# A nanobody against a Chloroflexota glutaredoxin

An arginine on one of the target's helices was the most distinctive residue of the site, offering a positive charge, hydrogen-bond donors and a long stem for nonpolar packing. The target was a glutaredoxin family protein from Chloroflexota, possibly a single domain of it, and the binder was a 119-residue nanobody.

Target sequence: MTDADGVVEVTLYERAGCHLCEAAAARLEALAVTLPMRLERVDIESDEDLHRRFLVEIPVVAVGGMVVTREPVDLEAVRAAVLAARG

Starting nanobody: QVQLAETGGGLVQPGGARTLSCAASESIFRFASMGWYRQAPGKPRELVAEILVTGTTYYGDSLKGRFTISRDNAANTVNLQMNNLAPEDTALYYCNALRLTGKTAYDYWGQGTQVTVSS

The two are predicted to dock like this:
């Protein structure tokens, strides 16, 4: 989903103690410096349905409500999805 | 009303092949990642294969390249080609569609189709 300024929301689904998630977050934050995107971090343990759904599948990255990559996180897939959402 | 419909299950001999198919409504198919999961008795449900809207695929670790997921956008179907089947592949196979909105996961599951590999 983009806001009125064309900034694309990118969501990282994660949990505390997940080192792959922490690495993904750092890489996505660096990508956000160069792209019109906003990183939202969602802790799957904050919601029982998310926890049940994603317990063994994190990190998961979604753009516009669509999953675009998982581990290993593909930053070029994220970049392409952000650019497509601005379209 | 049922929005995902699996077909293709049944009895298969070891070493055999089978294709599972999942038909989805256009509204699901267009925006959701689609996948196949399986559950054997007494075991947790596990990912078999997922195909994203972008066409990128992911496979469960235990499959060793024997399975291939594909999508047919004209037919709104997702297919799972299973080769070199073994008794360990006996399970109920579920089609899944996933769409995410913030903290909400919209999960759609089929009723499952049984694949039984005779020993």
């Amino acid at each position: 989903m983009t806001d009125a300024d064309g900034v694309v929301e990118v969501t990282l689904y994660e949990r505390a103690g997940c080192h792959l998630c922490e690495a993904a977050a750092a890489r996505l934050e660096a990508l956000a410096v160069t792209l019109p995107m906003r990183l939202e971090r969602v802790d799957i343990e904050s919601d029982e349905d998310l926890h049940r759904r994603f317990l063994v599948e994190i990190p998961v990255v979604a753009v516009g409500g669509m999953v675009v990559t998982r581990e290993p996180v593909d930053l070029e897939a994220v970049r392409a999805a952000v650019l497509a959402a601005r379209g | 009303q049922v929005q995902l419909a699996e077909t293709g299950g049944g009895l298969v001999q070891p070493g055999g092949a089978r294709t599972l198919s999942c038909a989805a409504s256009e509204s699901i198919f267009r925006f959701a990642s689609m996948g196949w999961y399986r559950q054997a008795p007494g075991k947790p449900r596990e990912l078999v294969a997922e195909i994203l809207v972008t066409g990128t695929t992911y496979y469960g670790d235990s499959l060793k390249g024997r399975f291939t997921i594909s999508r047919d956008n004209a037919a709104n179907t997702v297919n799972l080609q299973m080769n070199n089947l073994a008794p360990e592949d006996t399970a109920l196979y579920y089609c899944n569609a996933l769409r995410l909105t913030g903290k909400t996961a919209y999960d759609y599951w089929g009723q499952g189709t049984q694949v039984t590999v005779s020993s």

All structures and outcomes here were computed, and none was measured in a laboratory. Residues are numbered sequentially along each chain, without an antibody numbering scheme.

In the starting model, that arginine, R53, met the binder's framework Y37 and CDR3 residues N96, L98 and D107. CDR3 also reached the target's Y13, V42 and F54, while CDR2 lay along the target strand from M66 to R70. Each mutant was compared with its parent, the best design up to that point.

## CDR3 and the surface around the target's R53

The replacements L52H in CDR2 and G102R and D107L in CDR3 were together predicted to be very damaging. In the parent, L52 rested on the target's V67 and V68, the G102 backbone hydrogen-bonded to its Y13, and D107 formed a salt bridge with its R53. The mutant could not be placed reliably. A polar ring against valines and the loss of a charge partner were both plausible costs, but could not be separated.

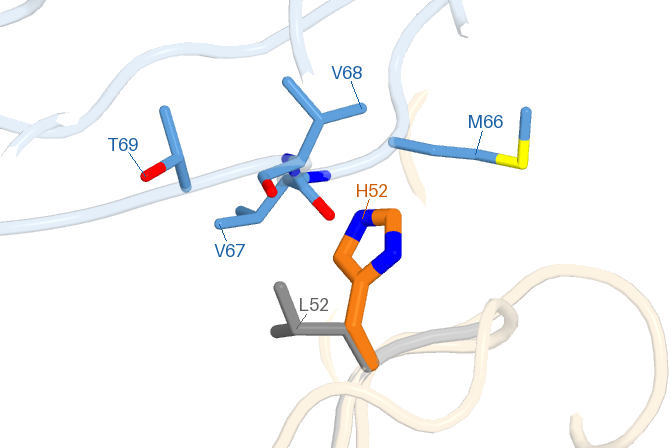
Binder L52H, laid onto the parent's pose near target M66 to T69, with the old side chain gray, the new one orange and target residues blue. Here and below, any dashes link polar atoms that lie close in one sampled model; the description keeps to bonds found in a majority of the models.

A mutant combining E50Y in CDR2 with L98I and L100F in CDR3 was predicted to bind far more weakly, and yielded no dependable pose. Binder E50 had paired with the target's R70, L98 had lain against its R53 and F54, and L100 against its Y13 and F54. Although the leucine replacements remained hydrophobic, their altered shapes may have fitted poorly, and tyrosine removed a salt bridge as well.

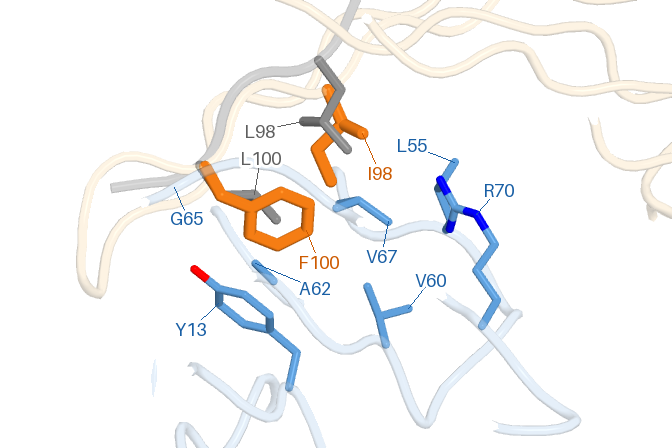
Binder L100F and L98I, with target residues including Y13, A62, G65 and V67.

F31G in CDR1, with R99L and G102L in CDR3, was predicted to be harmless. Binder position 31 only grazed the target's M66 either way, and position 99 lost a faint touch on its G65. L102 settled against the target's E9 and T11, while the backbone bond to Y13 passed to binder T101. Gains elsewhere, including a salt bridge from binder E50 to target R53, apparently offset losses at binder N96, L100 and K103. The parent was kept.

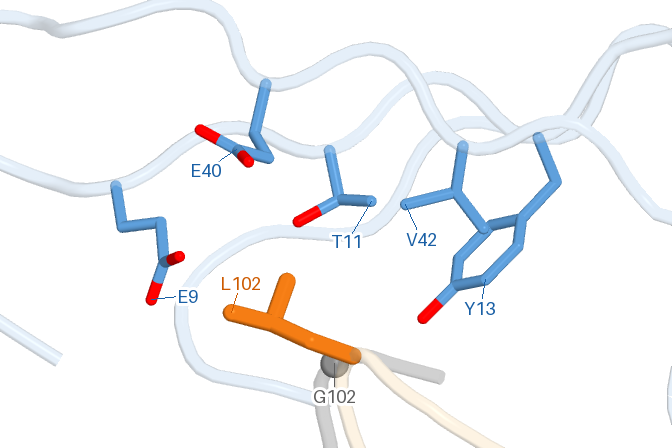
Binder G102L beside target E9, T11 and Y13.

The CDR3 replacements L98Y, G102Y and K103F were predicted to be tolerated, leaving the parent in place. Y98 retained the leucine's contacts and also reached the target's V67. Y102 took over the packing on target V42 from position 103, where phenylalanine merely brushed target D47 and L50. The loop seemed to accommodate these rings by redistributing its contacts, with no net benefit.

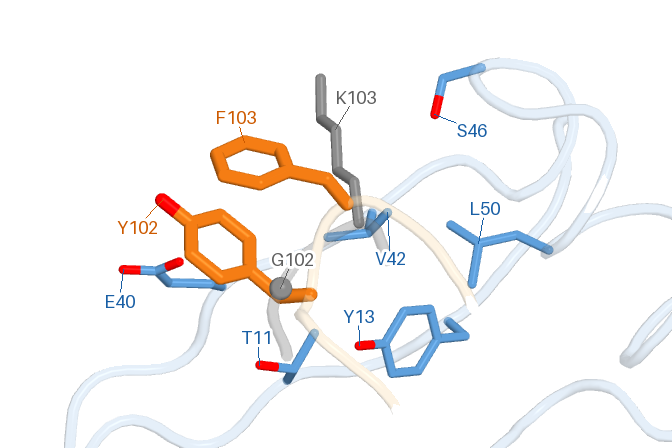
Binder G102Y and K103F near target Y13, E40, V42 and L50.

With F31V in CDR1 and N96E and G102K in CDR3, the nanobody was predicted to bind more tightly. E96 turned a hydrogen bond to the target's R53 into a salt bridge, and K102 formed one with the target's E9. V31 remained peripheral. Binder E50 also reached R53 as Y37 let go, and binder T101 took up the bond to target Y13, while K103 slipped off target V42. Charge complementarity was a likely explanation, though no replacement was tested alone. This mutant became the parent.

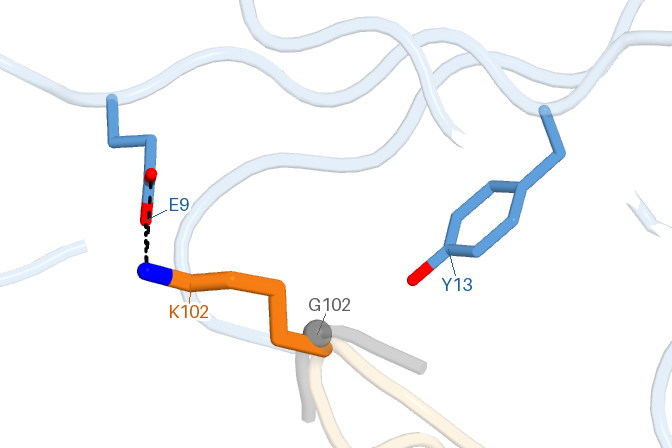
Binder G102K with target E9 and Y13.

L100P, T104S and D107W, all in CDR3, were expected to reduce affinity, and the resulting pose was uncertain. In the parent, L100 lay on the target's Y13, F54 and G65, T104 hydrogen-bonded to its D47, and D107 paired with its R53. Serine preserved a hydroxyl, so the backbone constraint of proline and the lost negative charge were the likelier suspects.

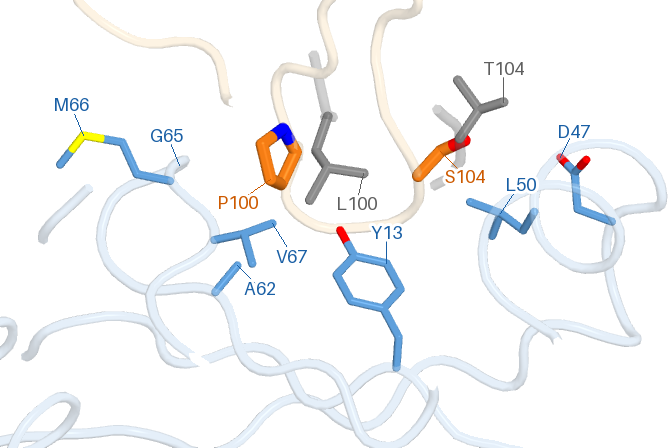
Binder L100P and T104S, with target residues including Y13, D47, L50 and G65.

## CDR1, CDR2 and the target strand from M66 to R70

On its own, V31S in CDR1 was predicted to be harmful. Valine and serine both made only glancing contact with the target's G65 and M66, so the contacts did not explain the difference.

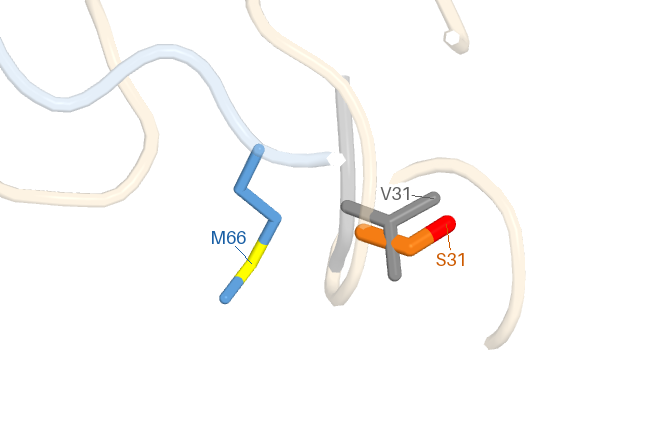
Binder V31S beside target M66.

Combining Y58D in CDR2 with L100W and K102W in CDR3 was expected to reduce affinity greatly, and no trustworthy complex emerged. Binder Y58 had lain against the target's R70 and hydrogen-bonded to its backbone. Aspartate removed that ring, while the tryptophans put bulk against the target's Y13 and F54 and removed the charge facing its E9. Any of these might have sufficed.

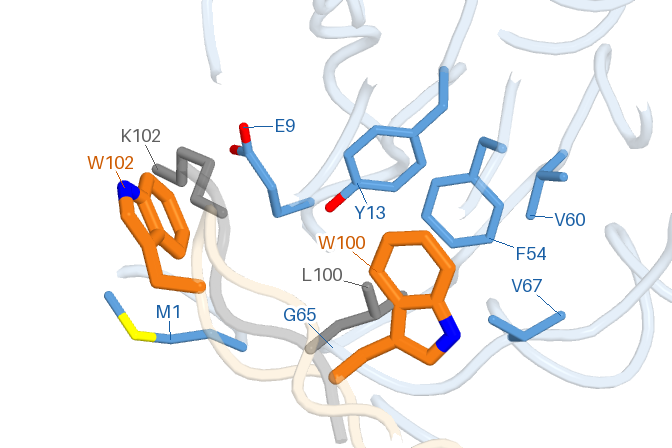
Binder L100W and K102W, with target residues including E9, Y13, F54 and V67.

The single CDR2 replacement Y58E was predicted to weaken binding sharply. Glutamate might in principle have paired with the target's R70, but the mutant found no reliable pose. A negative charge apparently could not substitute for the tyrosine's packing and its bond to the target backbone, and the target's neighboring E71 may have repelled it.

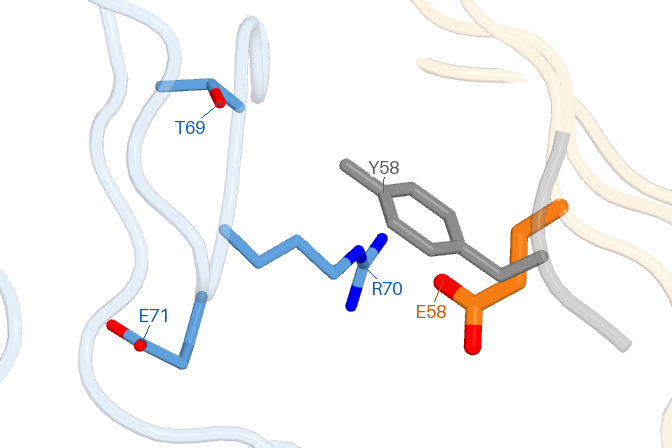
Binder Y58E near target T69, R70 and E71.

Y58I, at the same position, was predicted to be highly damaging. Again the pose was unresolved. Isoleucine supplied a nonpolar surface but lacked the flat ring and hydroxyl. Together with the glutamate mutant, it suggested that the target's R70 called for tyrosine's combination of shape, reach and hydrogen bonding.

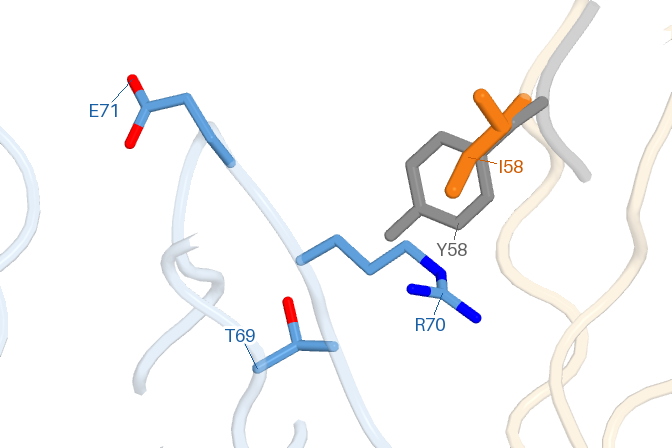
Binder Y58I near target T69, R70 and E71.

The CDR2 mutant T54G was predicted to bind more weakly. Threonine had lightly touched the target's V68, and glycine made no lasting contact. So small a loss hardly explained the result, and added loop flexibility may have contributed.

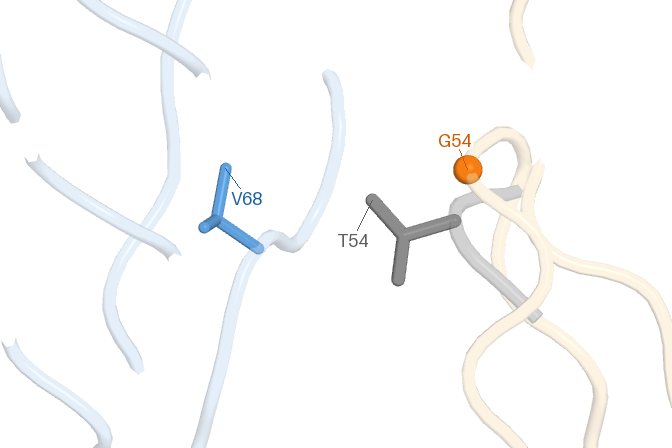
Binder T54G beside target V68.

## The target's V42 and the charged patch at E57

K103Y in CDR3 was expected to enhance affinity. Lysine had only skimmed the target's D47 and L50, whereas tyrosine lay on its V42 and hydrogen-bonded to its E40. Binder K102 also gained a backbone bond to target Y13. A ring with a polar tip seemed well suited to a valine bordered by an acid, and the mutant became the parent.

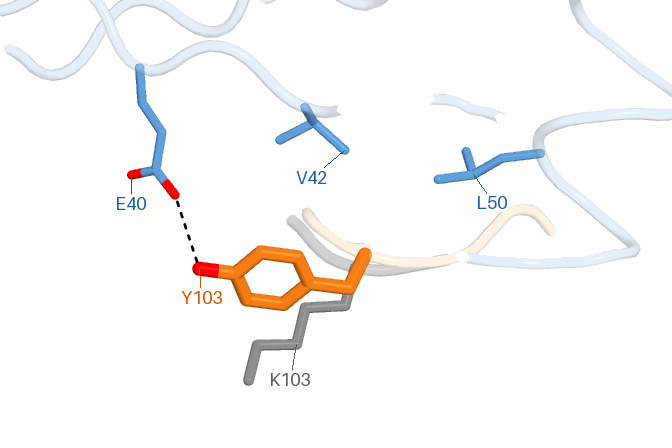
Binder K103Y with target E40, V42 and L50.

R30S and V31F in CDR1, together with E50Q in CDR2, were predicted to be harmful. S30 lost a marginal contact with the target's M66, and F31, like valine, stayed at the rim. Binder E50 had formed salt bridges with the target's R53 and R70 but lay close to the like charge of its E57. Q50 exchanged all this for a hydrogen bond to R70. The lost attraction may have outweighed the relief from repulsion here, although the CDR1 replacements could also have been responsible.

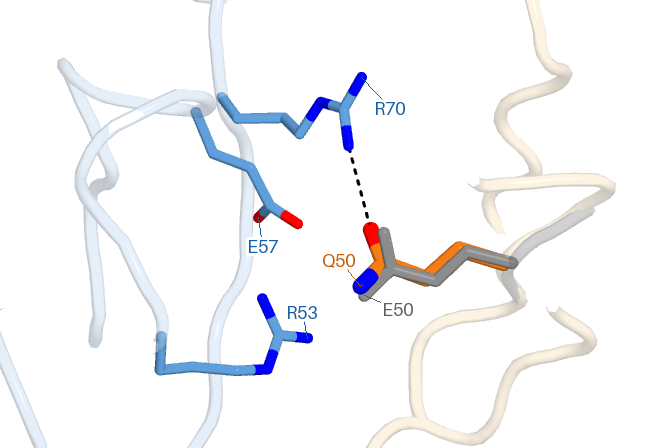
Binder E50Q among target R53, E57 and R70.

The CDR3 mutant Y103T was predicted to bind much more weakly. Threonine gave up the tyrosine's contacts with the target's E40 and V42 and only brushed its D47 and L50. Its hydroxyl was presumably held too close to the backbone, on a side chain too small to cover the valine.

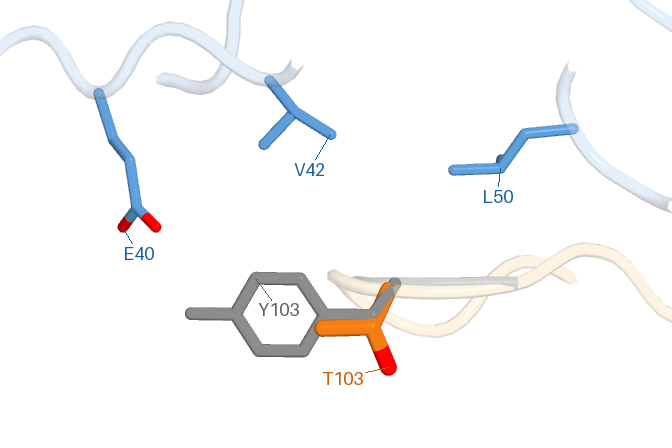
Binder Y103T near target E40, V42 and L50.

F29S in CDR1, with E50Q and V53A in CDR2, was predicted to be strongly advantageous. S29 came lightly against the target's M66, which phenylalanine had not steadily touched, and binder A53 traded packing on M66 for faint contact with M66 and V67. This time Q50 hydrogen-bonded to both the target's E57 and R70, as an amide can by donating and accepting at once.

Elsewhere, binder A32 paired backbone to backbone with target V67, binder S33 bonded to target R53, and binder A105 packed against target L50, while binder L52 left target V68. The smaller side chains may have let CDR1 settle against the strand. Since E50Q had also appeared in a mutant predicted to be weaker, the gain could be credited only to the combination, which became the parent.

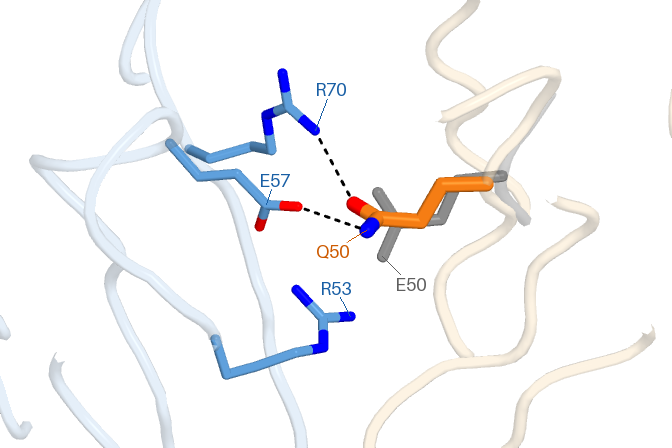
Binder E50Q with target R53, E57 and R70.

A mutant carrying Y58H in CDR2 and E96R and Y103H in CDR3 was predicted to be severely damaging, and had no credible pose. The histidines shortened the rings that had rested on the target's R70 and V42. R96 put a positive charge where glutamate had paired with the target's R53, making repulsion a likely contributor.

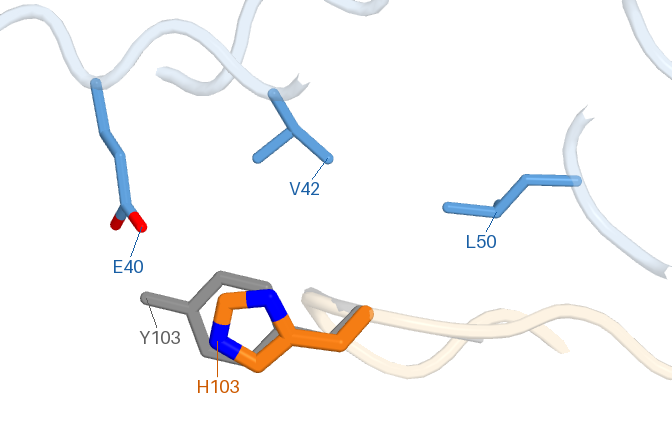
Binder Y103H near target E40, V42 and L50.

Q50N in CDR2, with L100N and K102P in CDR3, was expected to cause a large drop in affinity. No reliable placement was found. N50 may have been too short to span the target's E57 and R70, and N100 brought a polar amide to its Y13 and F54. P102 lacked both the charge that had paired with target E9 and a backbone NH for hydrogen bonding near target Y13.

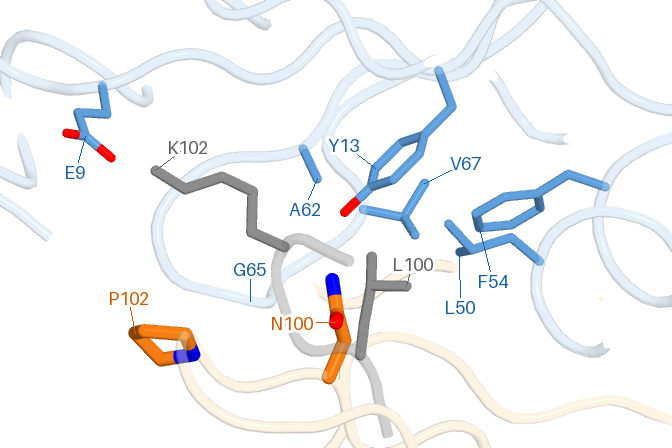
Binder L100N and K102P, laid onto the parent's pose, with target residues including E9, Y13 and F54.

## The interface as a whole

The best design carried F29S, F31V, E50Q, V53A, N96E, G102K and K103Y. Its interface was modelled with confidence, and it was predicted to bind far more tightly than the starting nanobody.

Final nanobody: QVQLAETGGGLVQPGGARTLSCAASESISRVASMGWYRQAPGKPRELVAQILATGTTYYGDSLKGRFTISRDNAANTVNLQMNNLAPEDTALYYCEALRLTKYTAYDYWGQGTQVTVSS

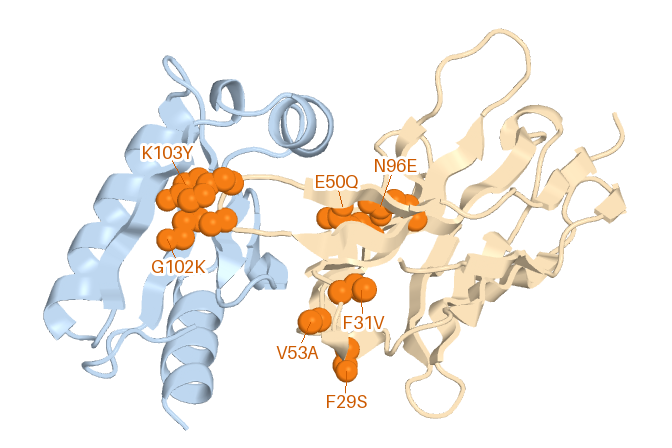
The final complex, with the target pale blue, the binder pale orange and side chains differing from the start shown as orange spheres.

The predictions favored acids at binder positions 96 and 107 around the target's R53, and lysine at 102 opposite its E9. They favored leucines at 98 and 100 over the target's F54 and Y13, although tyrosine was tolerated at 98 in one combination. Glutamine at binder position 50 suited the target's E57 and R70 when accompanied by small residues at binder positions 29 and 53, with the CDR1 backbone paired to target V67. These preferences all rested on grouped replacements.

The clearest evidence, from single replacements, favored tyrosine at binder position 58 against the target's R70, and tyrosine at 103 on its V42, even though the bond to target E40 did not persist. The predictions argued against removing either ring, and against serine at binder position 31 or glycine at 54. With less certainty, they also argued against replacing L100, putting proline in the CDR3 tip, or facing the target's R53 with another positive charge.